Engineer: The target is a DUF4160 domain-containing protein from a bacterium: MLLLPSIKVGAWRLVVIPGDHEPRHVHARYGSAEANEVVAEIAADGTVKIRRANRALSRAQVRRALELVAEYSAGLMQLWETYC
The starting binder is a nanobody, numbered sequentially along the chain: QVQLVESGGGLVQPRGSLRLSCAASGFTSSIVIVSWYRQAPGKEREMVSTIEMDDGSTNYSDSVKGRFTISRDNAKNTVYLHMNSLKPEDTAVYYCNAIVPGRSPWGQGTQVTVSS

Computed backbone of the complex, before any changes:
Amino acid sequence: MLLLPSIKVGAWRLVVIPGDHEPRHVHARYGSAEANEVVAEIAADGTVKIRRANRALSRAQVRRALELVAEYSAGLMQLWETYC
Amino acid sequence: QVQLVESGGGLVQPRGSLRLSCAASGFTSSIVIVSWYRQAPGKEREMVSTIEMDDGSTNYSDSVKGRFTISRDNAKNTVYLHMNSLKPEDTAVYYCNAIVPGRSPWGQGTQVTVSS
């Protein structure tokens, strides 16, 4: 399996899935389980909107995921442009 | 703030080798990923290789796997691209890119020309 384009920050991995469709979105995954994720959209202006979150994640974890997506939005948008 | 300067480009014959350097300065501890990209005339910029700065994990585009190697020297805050078995198709301006919180700065680029 090809290594997915991603940014690792602590226990989080912010993943862009190659070939995916608009609207632009990323998967913020916690730990090793791909299912433990928050899916967030990134608007052209860098604004982050939650699409969904796995119910196993706490409110604090979901908030942290969104903060990280916003913090790294420039890099994530670049990965999206490169692979999608 | 982070600044990147590429060097090491030049004219090289096919099957030759070249080493590019990406020297980082400023708040370099904030860099999470360094990548090499390239852009040939009339083509879109494409990813060549990436390295994650915390654990050294690397990735390569299919077009360069087995020929190019990305590496780092943390003491010099420098990332290298070792290019072997060069082909005319590798001719491009090579750019270094960093992913940092809030920003994704680029270097100015270094020209690599592979010709007979």
């Amino acid at each position: 399996m090809l290594l997915l384009p991603s940014i690792k920050v602590g226990a989080w991995r912010l993943v862009v899935i190659p070939g995916d469709h608009e609207p632009r979105h990323v998967h913020a995954r916690y730990g090793s389980a791909e299912a433990n994720e928050v899916v967030a959209e990134i608007a052209a202006d860098g604004t982050v909107k939650i699409r969904r979150a796995n119910r196993a994640l706490s409110r604090a974890q979901v908030r942290r995921a969104l903060e990280l997506v916003a913090e790294y939005s420039a890099g994530l948008m670049q990965l999206w442009e490169t692979y999608c | 703030q982070v600044q990147l300067v590429e060097s090491g480009g030049g004219l090289v014959q096919p099957r030759g080798s070249l080493r590019l350097s990406c020297a980082a300065s400023g708040f370099t501890s904030s860099i999470v990923i360094v990548s090499w990209y390239r852009q040939a005339p009339g083509k879109e910029r494409e990813m060549v290789s990436t390295i994650e700065m915390d654990d050294g994990s690397t990735n390569y585009s299919d077009s360069v796997k087995g020929r190019f190697t990305i590496s780092r020297d943390n003491a010099k805050n420098t990332v290298y691209l070792h290019m072997n078995s060069l082909k005319p198709e590798d001719t491009a301006v090579y750019y270094c890119n960093a992913i940092v919180p809030g920003r994704s700065p680029w270097g100015q680029g270094t020209q690599v020309t592979v010709s007979s």

Analyst: Everything said here about structure or binding comes from computation; none of it has been observed in an experiment.

Engineer: The first mutation is Ile99Val, in CDR3. What does the isoleucine do in the baseline, and how does the variant fare?

Analyst: Ile99 packs against the target's Ile7, on a strand, and Gly75, on a helix. The valine variant scores below the baseline, so isoleucine stays. No contacts can be read for Val99, because the model doesn't place it with confidence. Valine is slightly smaller, so it may fill this nonpolar spot less well.

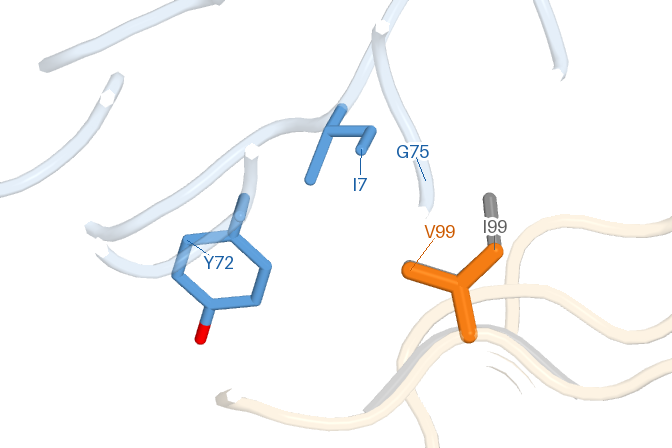
Ile99Val in close-up, with the old side chain in gray, the new one in orange and the target's Ile7, Tyr72 and Gly75 in blue. These views use one predicted model apiece and draw its polar contacts as dashes; the text follows the consensus of the predictions, so the two can differ.

Engineer: Now Ile99Leu, at the same position. Leucine is as large as isoleucine and just as greasy. Does it replace the contacts with Ile7 and Gly75?

Analyst: It is disfavored by the calculation, and the baseline is unchanged. Leu99 has no reliable predicted position either. Since size and polarity are matched, the difference in branching is a plausible cause, though the contacts can't confirm it.

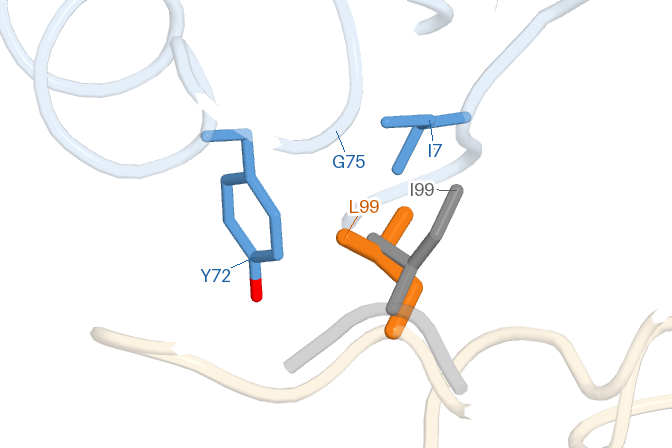
Ile99Leu in close-up, laid onto the earlier design's pose, with the target's Ile7, Tyr72 and Gly75.

Engineer: Next is Ile33Phe, in CDR1. What does Ile33 touch, and what does an aromatic ring do there?

Analyst: Ile33 packs on the target's Ile7. With phenylalanine the design scores below the baseline, and the mutation is dropped. The pose of Phe33 is uncertain. Its ring is bulkier than isoleucine, which may be hard to accommodate, but the contacts don't settle the matter.

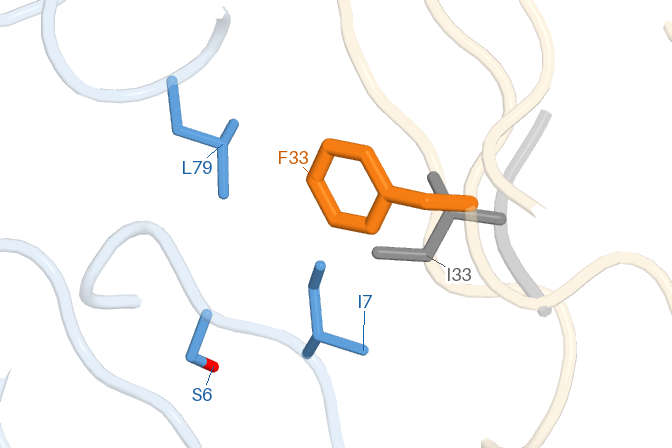
Ile33Phe in close-up, with the target's Ser6, Ile7 and Leu79.

Engineer: Ile33Arg puts a long, positively charged side chain at that position, again in place of the packing on Ile7. The outcome?

Analyst: The calculation disfavors this one too, so Ile33 remains. Arg33 can't be placed confidently. A likely reason is polarity: a charged group gains little beside a nonpolar residue such as Ile7.

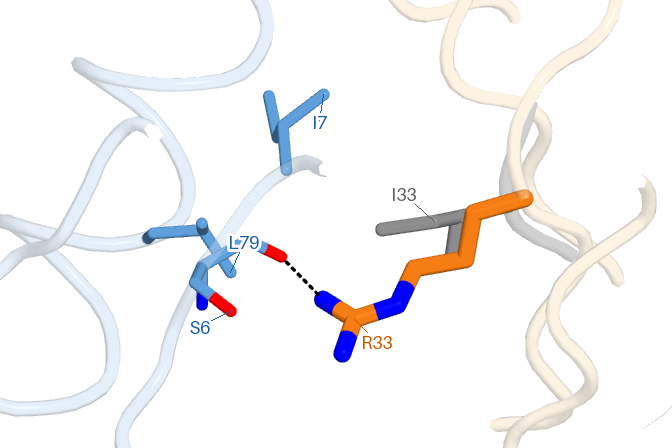
Ile33Arg in close-up, with the target's Ser6, Ile7 and Leu79.

Engineer: Asp54Gln, in CDR2, removes a negative charge. Does Asp54 matter to the baseline?

Analyst: Asp54 makes only marginal contact with the target's Lys8, a strand residue. The variant scores level with the baseline, which is kept. Gln54 grazes Lys8, Val9 and Gly10 without settling firmly on any of them. With so little contact before or after, a small effect is unsurprising, even though aspartate's charge is opposite to lysine's.

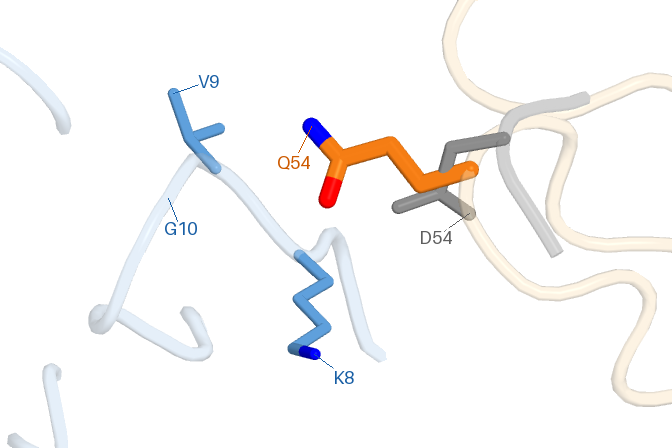
Asp54Gln in close-up, with the target's Lys8, Val9 and Gly10.

Engineer: Back to CDR1 for Val32Leu. What does Val32 touch, and does a larger aliphatic side chain help?

Analyst: Val32 packs on Tyr72, in a target helix. The leucine variant scores below the baseline and isn't adopted. Leu32 has no dependable pose, so its contacts are unknown. The extra bulk may be unwelcome here.

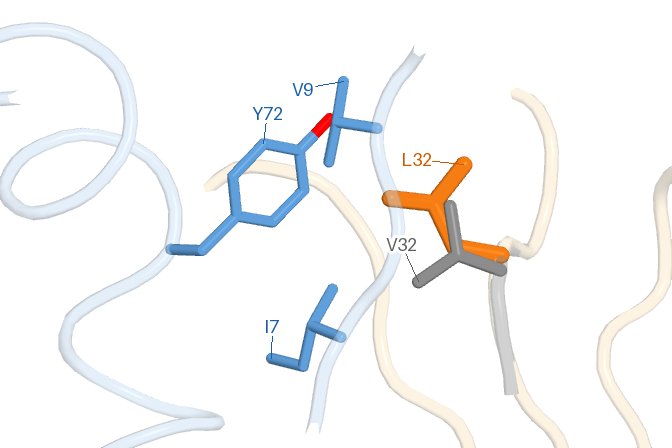
Val32Leu in close-up, with the target's Ile7, Val9 and Tyr72.

Engineer: Val32Phe goes larger still, and could in principle pair an aromatic ring with Tyr72. Does it?

Analyst: No such pairing is confidently predicted. The mutation is disfavored by the calculation, and valine stays in the baseline. As with leucine, the side chain is larger than valine, so crowding is a reasonable inference but not a demonstrated one.

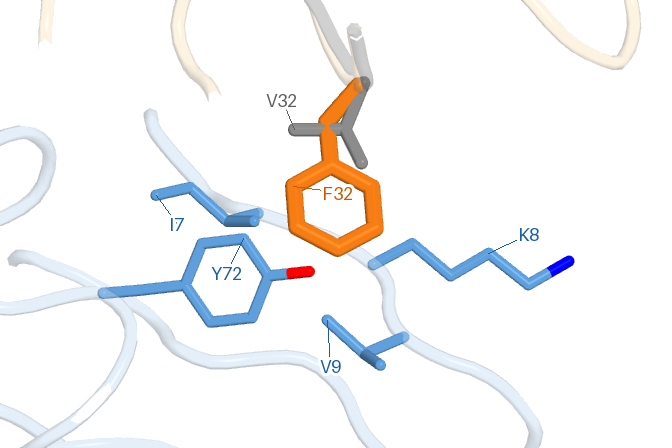
Val32Phe in close-up, laid onto the earlier design's pose, with the target's Ile7, Lys8, Val9 and Tyr72.

Engineer: Pro101His, in CDR3, swaps a compact nonpolar ring for a polar aromatic one. What is at stake?

Analyst: Pro101 packs on Glu71 and Tyr72 of the target. Histidine scores below the baseline, so proline is retained. The model gives no trustworthy placement for His101. Proline's nonpolar surface may suit Tyr72 better than the more polar histidine does.

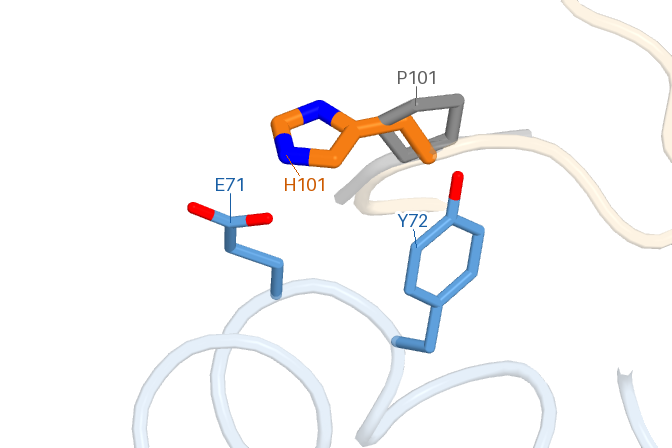
Pro101His in close-up, with the target's Glu71 and Tyr72.

Engineer: Ser104Pro is also in CDR3. The serine packs on Ala74 and hydrogen-bonds to Gln78, both in a target helix, and proline's side chain can't make that bond. Which way does it go?

Analyst: It scores far above the baseline and becomes the new one. Pro104 packs on Ala74, Gly75 and Gln78, so packing spreads while the hydrogen bond disappears. The likely gain is the larger nonpolar surface set against this stretch of helix.

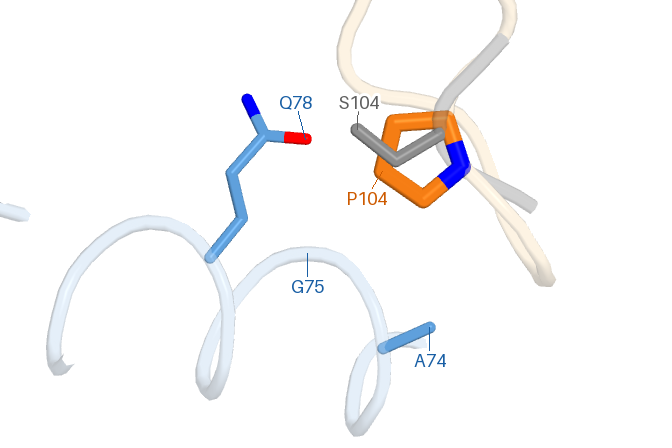
Ser104Pro in close-up, with the target's Ala74, Gly75 and Gln78.

Engineer: With Pro104 in place, Ile99Ser is tried. Isoleucine still packs on Ile7 and Gly75. What happens with a small polar residue?

Analyst: The variant scores far below the baseline, and Ile99 is kept. Ser99 isn't confidently positioned. Serine is both smaller and more polar, so it probably gives up most of the nonpolar contact that isoleucine supplies.

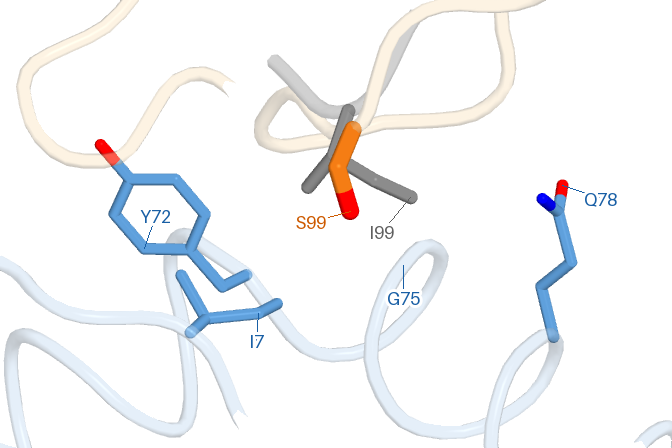
Ile99Ser in close-up, laid onto the earlier design's pose, with the target's Ile7, Tyr72, Gly75 and Gln78.

Engineer: Asn97Tyr is another CDR3 mutation. Asn97 hydrogen-bonds to the target's Gln78. Can tyrosine stand in for it?

Analyst: By the calculation, the two are about equal, and the baseline keeps asparagine. Tyr97 packs on Gln78 instead of hydrogen-bonding to it. Nearby, the binder's Tyr37 gains packing on Gln78 while Pro104 loses its own. Trading one kind of contact with Gln78 for another may explain the even result.

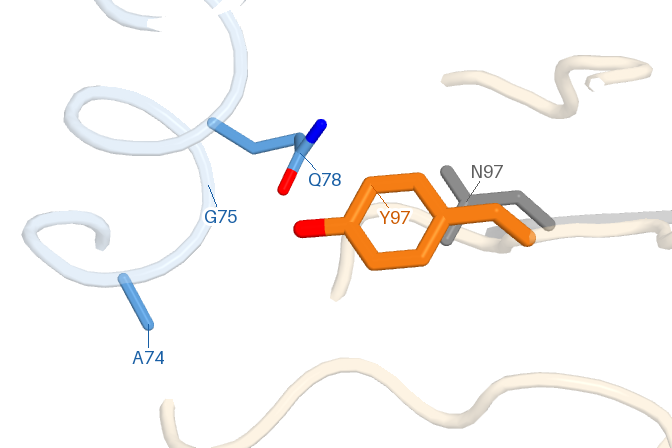
Asn97Tyr in close-up, with the target's Ala74, Gly75 and Gln78.

Engineer: Gly102Thr gives a side chain to a CDR3 residue that has none. What does Gly102 contribute?

Analyst: Its backbone hydrogen-bonds to the backbone of the target's Glu71. Threonine scores far below the baseline and is rejected. No confident pose emerges for Thr102, so whether that bond survives is unclear. The added bulk possibly interferes with the close backbone approach.

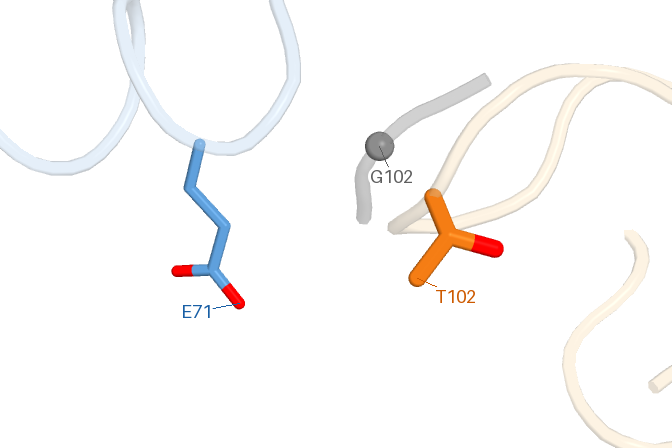
Gly102Thr in close-up, with the target's Glu71.

Engineer: Val32Ala returns to CDR1, this time making the side chain smaller. What does Val32 touch in the current baseline?

Analyst: Only slightly, Ile7, Lys8 and Tyr72. The alanine variant scores above the baseline and replaces it. Ala32 packs on Ile7; elsewhere, Ile33 gains packing on the target's Pro5 and Ser6, and Glu52 on Pro5. The smaller side chain may let the neighboring residues sit closer, which would also fit the poor showing of leucine and phenylalanine here.

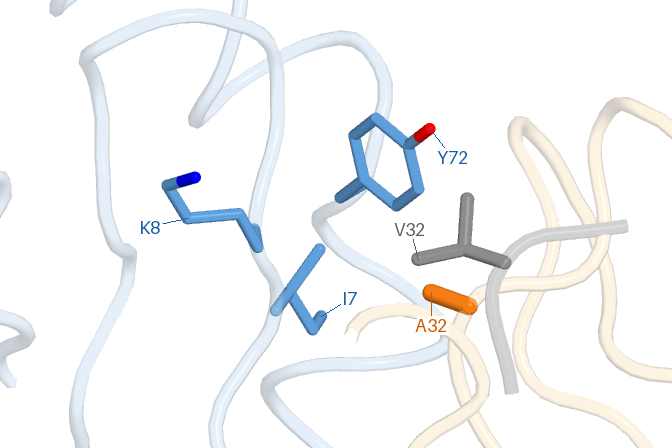
Val32Ala in close-up, with the target's Ile7, Lys8 and Tyr72.

Engineer: Asn59Phe, in CDR2, trades a polar side chain for an aromatic one. Asn59 currently hydrogen-bonds to the backbone of Leu3, in a target loop. Is that a fair trade?

Analyst: The calculation favors it, and Phe59 joins the baseline. The ring packs on Leu4 and Pro5. Thr50 also gains packing on Pro5 and a hydrogen bond to Tyr83, while Glu52 exchanges its packing on Pro5 for a hydrogen bond to the backbone of Ser6. A large nonpolar ring plausibly suits a loop containing leucines and a proline better than asparagine does.

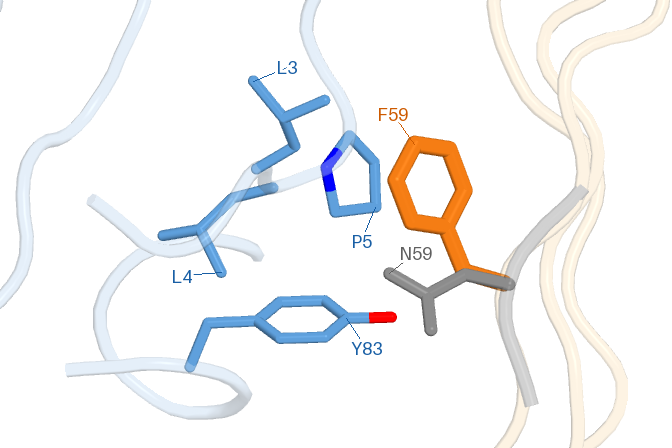
Asn59Phe in close-up, with the target's Leu3, Leu4, Pro5 and Tyr83.

Engineer: Asn97Gly removes the side chain that hydrogen-bonds to Gln78. Can the rest of the interface make up for it?

Analyst: Apparently not: the variant scores far below the baseline, so Asn97 stays. Gly97 keeps no steady contact with the target. Ala32 gains packing on Ile7, and Glu52 gains packing on Pro5 and a hydrogen bond to Ser6, but Ile33 loses its packing on Ser6. The lost contact with Gln78 is the likeliest cause, given that tyrosine, which still reaches Gln78, holds level.

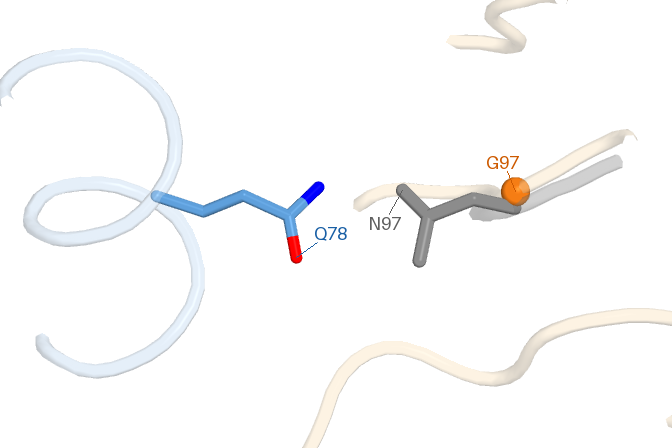
Asn97Gly in close-up, with the target's Gln78.

Engineer: Asp55Trp, in CDR2, replaces a small acidic side chain with a large aromatic one. What does Asp55 do?

Analyst: It sits at the margin, with faint contact to the target's Arg13. Tryptophan is neither favored nor disfavored, and the baseline stands. Trp55 touches Arg13 just as faintly. Ala32 gains packing on Ile7 and Glu52 a hydrogen bond to Ser6, yet these shifts bring no predicted benefit.

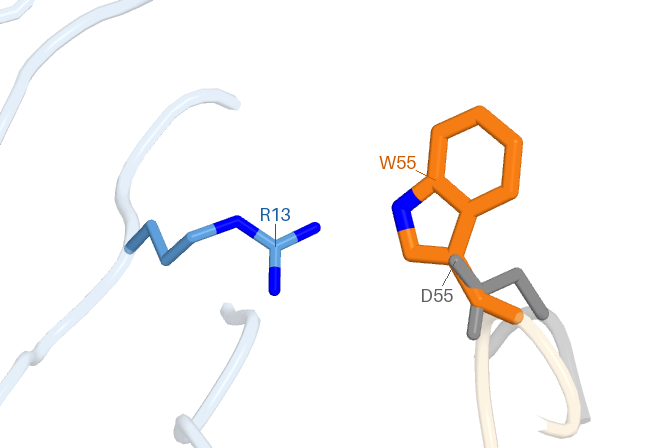
Asp55Trp in close-up, with the target's Arg13.

Engineer: Which design comes out on top?

Analyst: The baseline carrying Val32Ala/Asn59Phe/Ser104Pro, which scores far above the start: QVQLVESGGGLVQPRGSLRLSCAASGFTSSIAIVSWYRQAPGKEREMVSTIEMDDGSTFYSDSVKGRFTISRDNAKNTVYLHMNSLKPEDTAVYYCNAIVPGRPPWGQGTQVTVSS

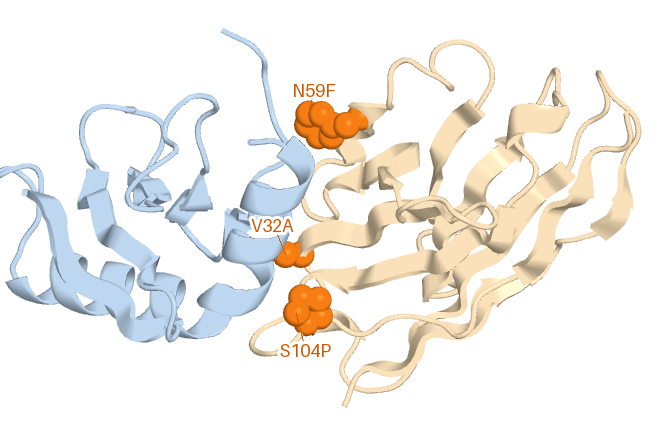
The whole final complex, with the target in pale blue, the binder in pale orange and the side chains that differ from the start as orange spheres.

Engineer: What does this target want from a binder?

Analyst: The predictions favor nonpolar side chains of the right size around Ile7, Gly75 and the Leu4–Pro5 loop. Position 99 wants isoleucine, since valine, leucine and serine all lose. Position 33 also favors isoleucine over phenylalanine or arginine. Position 32 wants something small: alanine wins, though on a baseline already holding Pro104, while leucine and phenylalanine fail on the earlier one. Phenylalanine suits position 59, against Leu4 and Pro5.

Along the helix, proline is favored at 104 against Ala74 and Gln78, and at 101 over histidine. Position 97 needs a side chain that reaches Gln78; asparagine and tyrosine both do, glycine doesn't. Position 102 should stay glycine rather than threonine, next to Glu71.

Polar contacts complete the picture: in the final model Glu52 and Asp54 form salt bridges with Arg13, and Thr50 hydrogen-bonds to Tyr83. Glu52 and Thr50 were never mutated, so their importance is untested, and Asp54Gln made little difference in the starting design. Position 55 seems tolerant, at least of tryptophan. The main things to avoid are extra bulk at 32 or 102, polar or charged replacements at 99 or 33, and losing the side chain at 97.